The binder covers a mixed surface on the CdiI immunity protein domain-containing protein from unclassified Pseudactinotalea. Strands bearing aromatic side chains and glycines lie beside a helical stretch, and the surrounding loops are rich in acidic residues. The binder is a helical minibinder of 78 residues.

The target sequence is: MDTAAAGDAAGQTEPPESGEGPLRAGLADLGWECEDQSFDAELLSDAFFCSMDEEFFLGAGNFLEAGAMQDYLDEVVIALHCESFPEDEVIHWGIKDSWLFDGHDGTVPVIAESLDQLGVEQFSTPC

The starting design is: MKELKRKILRKLQGQQIGPLAQIIAGEDKEGFLEEYRELWKELFEEIEKNPENYKELAKKFRKKVNELAEKYLRKKRQ

Predicted complex (target, then binder):
């Protein structure tokens, strides 16, 4: 509500910067080093990858369509991961609004706490 | 070895959301996924032989995935 009233000459400066700054900036404030991913602007508005100590990893993409996010989650995050690593794997992902988080171990405290501070809902499923 | 493979798989999967999403939304995603599975198989076999080189092997894998993705995007463009 309040964000809609803050435009420049009647709101011309506000193309939605959906998620570009806040989540990535929040991760940087928590100590993550993040870099851009290339992406198709018809499907994603943003994508980045973060690491901490070359030990912890976190990927993120902001999907423009919920169906595309769900297809990616089902086909790549879960199915392909489980097929590629068959032994007792648990798949972790996160969702906040239209953002999907992938590439992490959600049992690692620094990862779980970072996502929790950012309001990212955390999910897992065994293969 | 198990922990190393898991770490590498997670890292690479997190790094490729952008490139892979447009392929999964495309018409020939099943063909891409078939080739992508083979790239993983090759990567893990190479890591088992030379685990100390995993960072270099992972970089090669990323390049192969980007090339594979371009192949399937070019089919779309015709």
């Amino acid at each position: 509500m309040d964000t809609a009233a803050a435009g420049d000459a009647a709101g011309q400066t506000e193309p939605p910067e959906s998620g570009e700054g806040p989540l990535r900036a929040g991760l940087a404030d928590l100590g993550w080093e993040c870099e851009d991913q290339s992406f198709d602007a018809e499907l994603l508005s943003d994508a980045f990858f973060c690491s901490m100590d070359e030990e912890f990893f976190l990927g993120a993409g902001n999907f423009l369509e919920a169906g595309a996010m769900q297809d990616y989650l089902d086909e790549v995050v879960i199915a392909l991961h489980c097929e590629s690593f068959p032994e007792d794997e648990v798949i972790h992902w996160g969702i906040k609004d239209s953002w999907l988080f992938d590439g992490h171990d959600g049992t690692v405290p620094v990862i779980a706490e970072s996502l929790d501070q950012l309001g990212v809902e955390q999910f897992s499923t065994p293969c | 070895m198990k922990e190393l493979k898991r770490k590498i798989l997670r890292k690479l999967q997190g790094q490729q959301i952008g490139p892979l999403a447009q392929i999964i939304a495309g018409e020939d995603k099943e063909g891409f996924l078939e080739e992508y599975r083979e790239l993983w198989k090759e990567l893990f076999e190479e890591i088992e032989k030379n685990p100390e080189n995993y960072k270099e092997l992972a970089k090669k894998f990323r390049k192969k995935v980007n090339e594979l993705a371009e192949k399937y995007l070019r089919k779309k463009r015709q």

All structures and binding outcomes here are computed predictions, with no experimental measurement behind them. Each trial mutates the running best, which is initially the starting design.

As a variant of the running best, L9H is predicted to be a stronger binder. In the binder's first helix, leucine rests against target H81, while histidine keeps that contact and also reaches target F85. Its flat, polar ring may suit these neighbouring rings better than an aliphatic group does. L9H is carried forward.

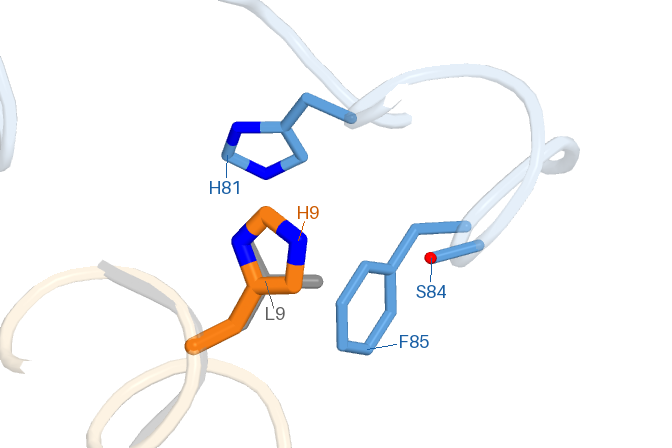
L9H is shown with target H81, S84 and F85, the old side chain in gray, the new in orange and the target residues in blue. The close-ups each come from a single predicted structure, whose polar contacts are dashed; only those that persist from model to model count as bonds in the text.

Benchmarked against the running best, the A21Y variant ranks lower for predicted binding. This alanine in the second helix touches target L44 and F63. Tyrosine adds target L43, A68 and Y72, but binder I24 loses target D71. The ring may be too bulky to let the helix settle, despite its wider reach.

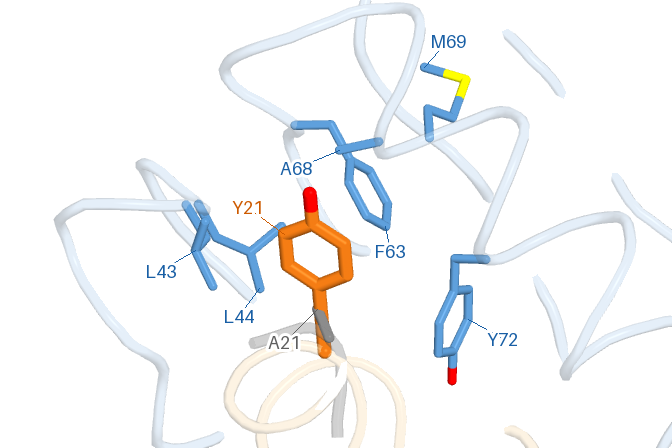
A21Y is shown with target L43, L44, F63, A68 and Y72.

In the R6M variant, modelled recognition of the target is intact. Methionine preserves this first-helix contact with target F85 but gives up the salt bridge to target E89. New interactions may compensate, as binder K5 pairs with target E87 and binder H9 hydrogen-bonds to target E89. The running best keeps R6.

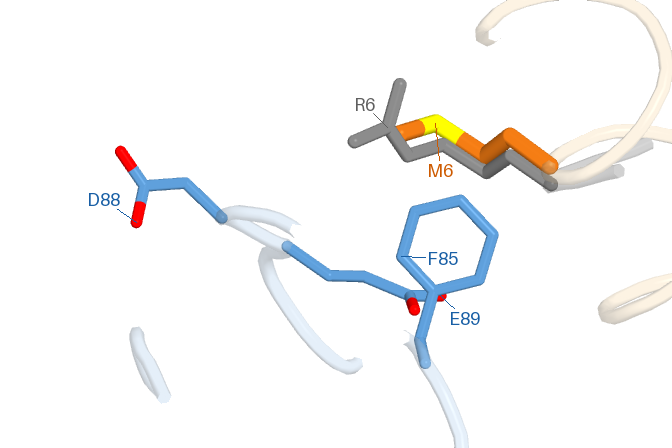
R6M is shown with target F85, D88 and E89.

In the presence of Q13H, computed binding appears unaffected. This first-helix position exchanges a hydrogen bond to target D102 for contact with target H81. The trade seems to be an even one, and glutamine stays.

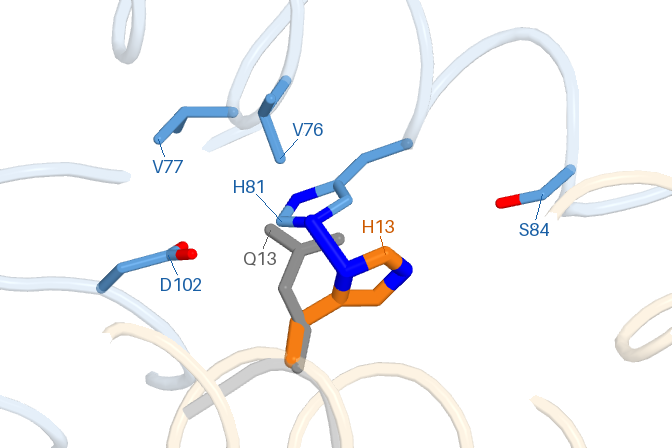
Q13H is shown with target V76, V77, H81 and D102.

G14A is likely an improvement, according to the prediction. Near the end of the first helix, alanine retains glycine's backbone hydrogen bond to target Q37 and adds contact with F49 and L58 on the target's strands. The methyl group plausibly fills a small hydrophobic gap and may also steady the helix. G14A joins L9H in the running best.

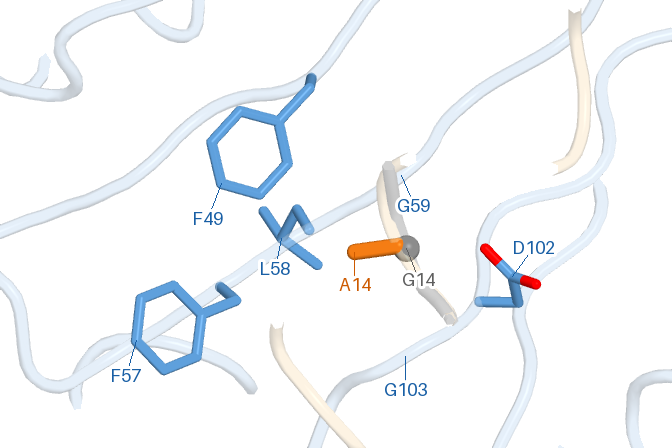
G14A is shown with target F49, F57, L58 and G59.

As a variant of this new running best, G18A is expected to be a weaker binder. In the loop after the first helix, alanine keeps the backbone bond to target Q37 and meets target F39. However, binder I17 loses its backbone hydrogen bond to target Y72, and binder Q22 leaves target D40. Here the extra methyl may distort a loop that relies on glycine's flexibility.

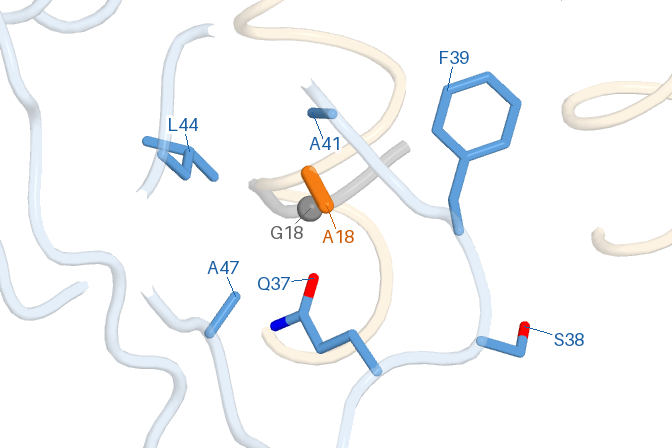
G18A is shown with target Q37, S38 and F39.

Benchmarked against the running best, the I17F variant ranks far lower for predicted binding. From the same loop, isoleucine nestles among target L44, A60, G61, F63, Y72 and D102, with its backbone bonded to target Q37 and Y72. Phenylalanine additionally reaches target G59 and L100 but forfeits the Y72 hydrogen bond. The rigid ring probably fits only by displacing the backbone.

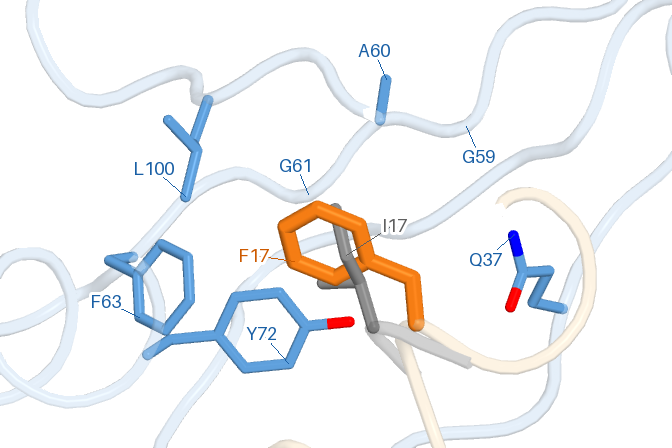
I17F is shown with target Q37, G59, F63, Y72 and L100.

In the Q15W variant, modelled recognition is much poorer. Glutamine at the end of the first helix lies against target F49, and tryptophan keeps that contact while adding a hydrogen bond to target E35. The contacts do not explain so large a loss.

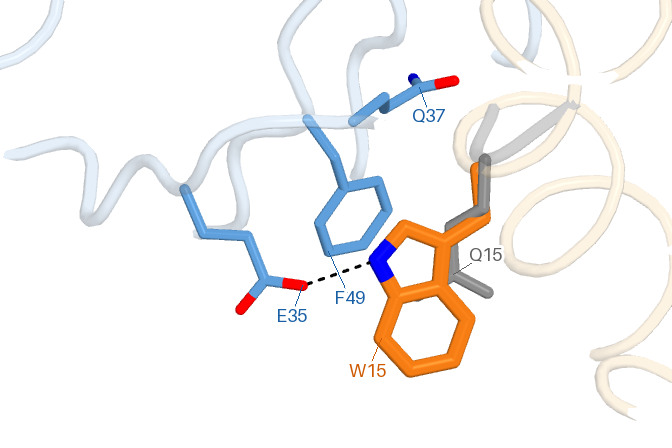
Q15W is shown with target E35, Q37 and F49.

In the presence of H9D, computed binding appears greatly diminished. Aspartate still touches target H81 and F85, and even hydrogen-bonds to the former. A likely cost is its negative charge, which leucine and histidine lack, placed against an already acidic target.

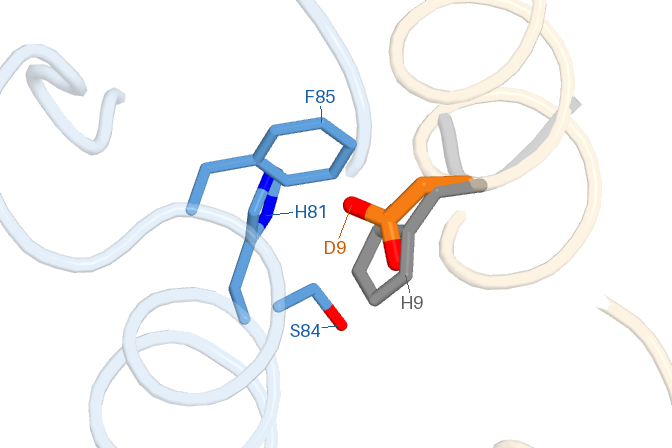
H9D is shown with target H81, S84 and F85.

K29I is predicted to be a major setback. Lysine in the third helix forms a salt bridge with target E75, whereas isoleucine scarcely reaches it, and binder L33 loses its contact with that glutamate too. The charge pair may help hold this helix against the target.

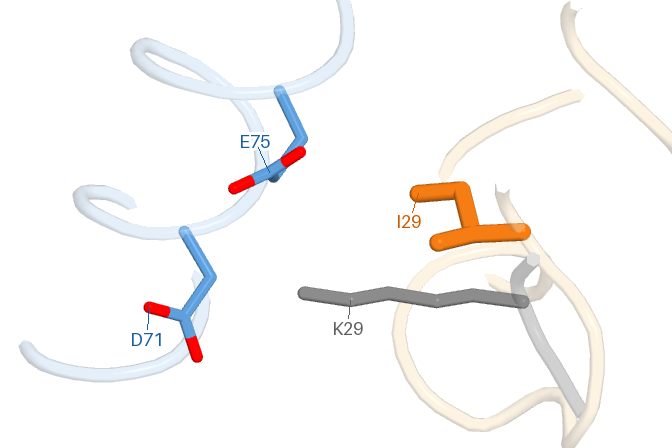
K29I is shown with target D71 and E75.

As a variant of the running best, I17L is a weaker binder in the prediction. Leucine remains against target A60, G61, F63 and Y72, but loses target L44 and D102 along with the backbone bond to Y72. Because the two side chains are isomers, shape appears to matter beyond size and hydrophobicity.

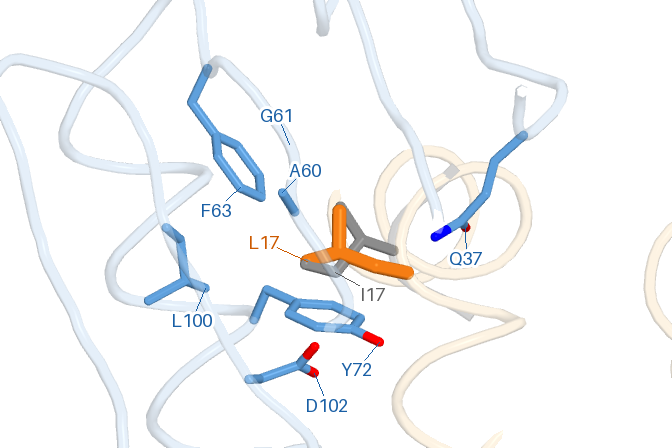
I17L is shown with target A60, G61, F63, Y72 and D102.

Benchmarked against the running best, the I24K variant ranks far lower for computed binding. Isoleucine in the second helix sits against D71, Y72, E75 and V76 of the target helix. Lysine abandons them and only grazes target L43, forming no salt bridge with either acid. The site seems to need nonpolar packing despite its acidic border.

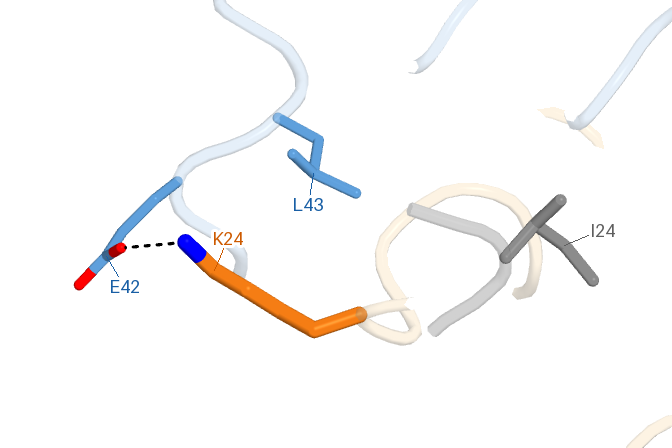
I24K is shown with target E42 and L43, the old binder superimposed on the new pose.

In the R10K variant, predicted recognition is poorer. Arginine in the first helix contacts target G103 and forms a salt bridge with target D105, while lysine pairs with target E89 and touches target H104. Conserving the charge thus does not conserve the partners, and the new arrangement may suit the helix less well.

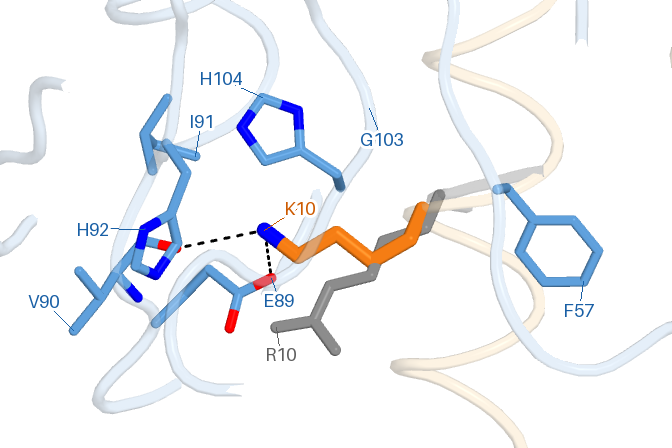
R10K is shown with target E89, G103 and H104.

In the presence of Q16L, modelled binding appears diminished. At this last position of the first helix, neither side chain does more than brush target Q37 and Y72. The effect may be indirect, since the adjacent binder I17 loses its backbone bond to target Y72 and its contacts with target G61 and D102.

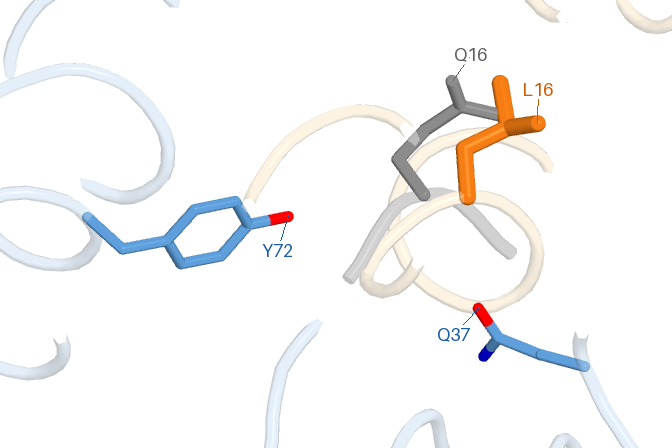
Q16L is shown with target Q37 and Y72.

I17M is likely a wash for predicted binding. Methionine trades target L44 for L100 and preserves the backbone bonds to target Q37 and Y72. Its flexible chain apparently adapts to the pocket without disturbing the loop as phenylalanine and leucine do. The running best retains isoleucine.

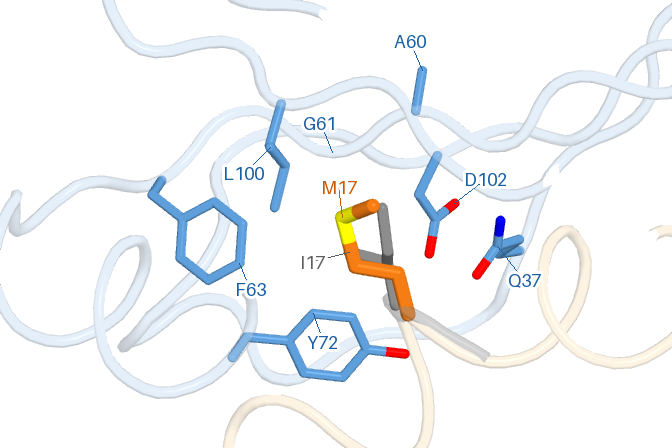
I17M is shown with target Q37, F63, Y72 and L100.

As a variant of the running best, Q13K is computed to be a weaker binder. Glutamine makes only glancing contacts in the current model, whereas lysine forms a salt bridge with target D102 and hydrogen bonds to target H81 and the V77 backbone. Meanwhile, binder I17 loses target G61 and D102. That shift, or the cost of partly burying a charge, may outweigh the new bonds.

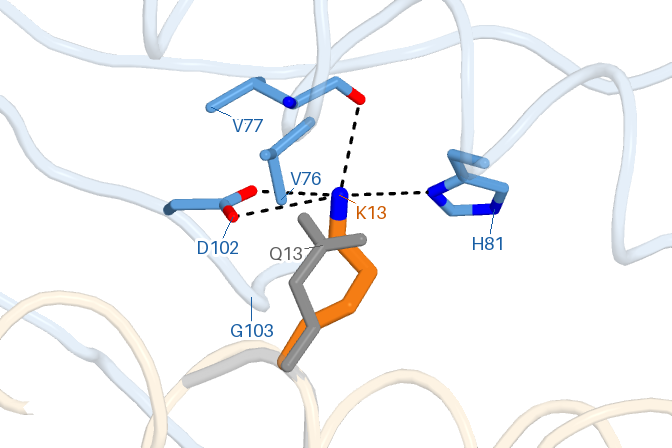
Q13K is shown with target V77, H81, D102 and G103.

Benchmarked against the running best, the R10Q variant ranks about equally for predicted binding. Glutamine keeps the contact with target G103 but drops the salt bridge to target D105. That bridge therefore seems dispensable, and lysine's poorer result more plausibly reflects its move to other partners. Arginine stays.

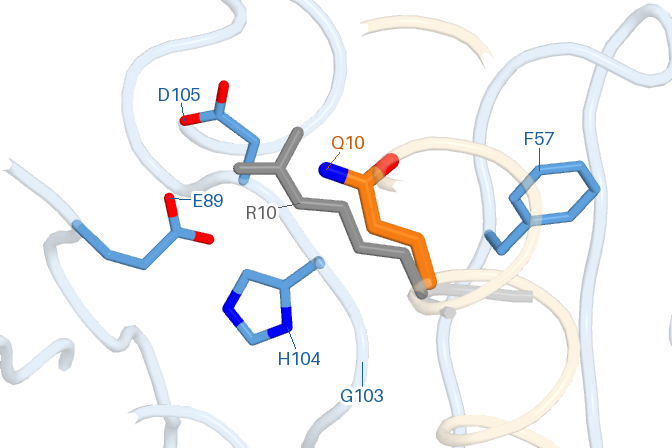
R10Q is shown with target G103, H104 and D105.

In the L20I variant, modelled recognition is better. Leucine in the binder's loop only skims target Y72, while isoleucine lies against both Y72 and V76. Nearby, binder A21 exchanges target L44 for Y72, and binder A25 gains target L43. Branching closer to the backbone probably gives a snugger fit to the target helix, and L20I is kept.

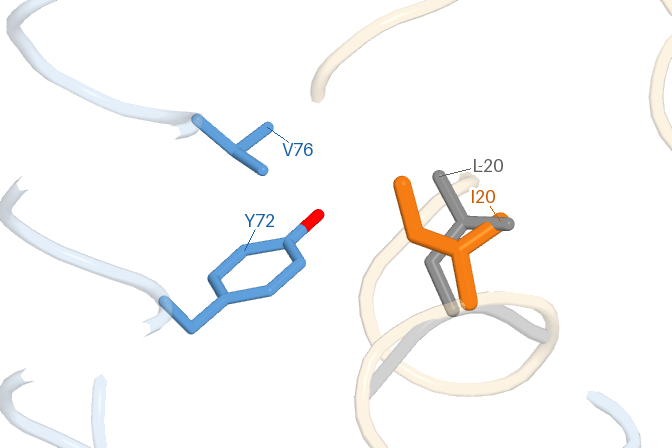
L20I is shown with target Y72 and V76.

The best design overall is L9H/G14A/L20I, which ranks far above the start for predicted binding and has a confidently modelled interface.

Its sequence is: MKELKRKIHRKLQAQQIGPIAQIIAGEDKEGFLEEYRELWKELFEEIEKNPENYKELAKKFRKKVNELAEKYLRKKRQ

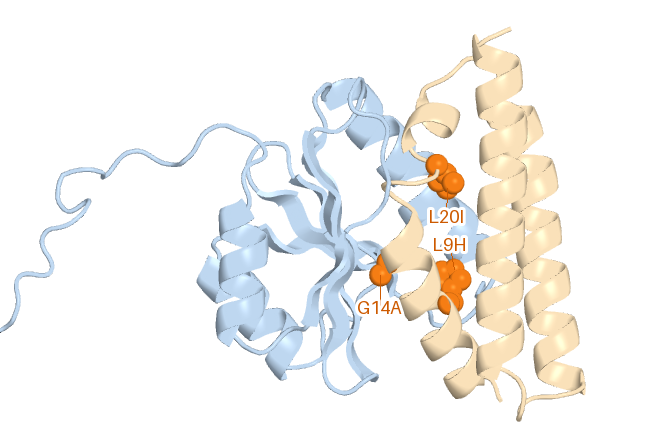
The final complex is shown with the target in pale blue, the binder in pale orange and the L9H/G14A/L20I side chains as orange spheres.

Taken together, the predictions favor a binder whose backbone at positions 14, 17 and 18 hydrogen-bonds to target Q37, with position 17 also bonded to target Y72. Every mutation that breaks the latter bond fares worse. Binder position 17 is best served by isoleucine or methionine, and position 18 by glycine. Around this loop, closely fitted nonpolar side chains are preferred: alanine at 14 against target F49 and L58, alanine at 21 against target F63, and isoleucine at 20 and 24 against target Y72 and V76.

Farther out, the predictions favor histidine at binder position 9, beside target H81 and F85, and lysine at 29, paired with target E75. The salt bridges from binder R6 and R10 each appear replaceable, by methionine and glutamine respectively, and position 13 accepts glutamine or histidine. The disfavored changes to the binder are large aromatics at 15, 17 and 21, leucine at 16 and 17, aspartate at 9, and lysine at 10, 13 and 24. Although the target is acidic, its predicted preferences depend more on local fit than on added positive charge or extra contacts.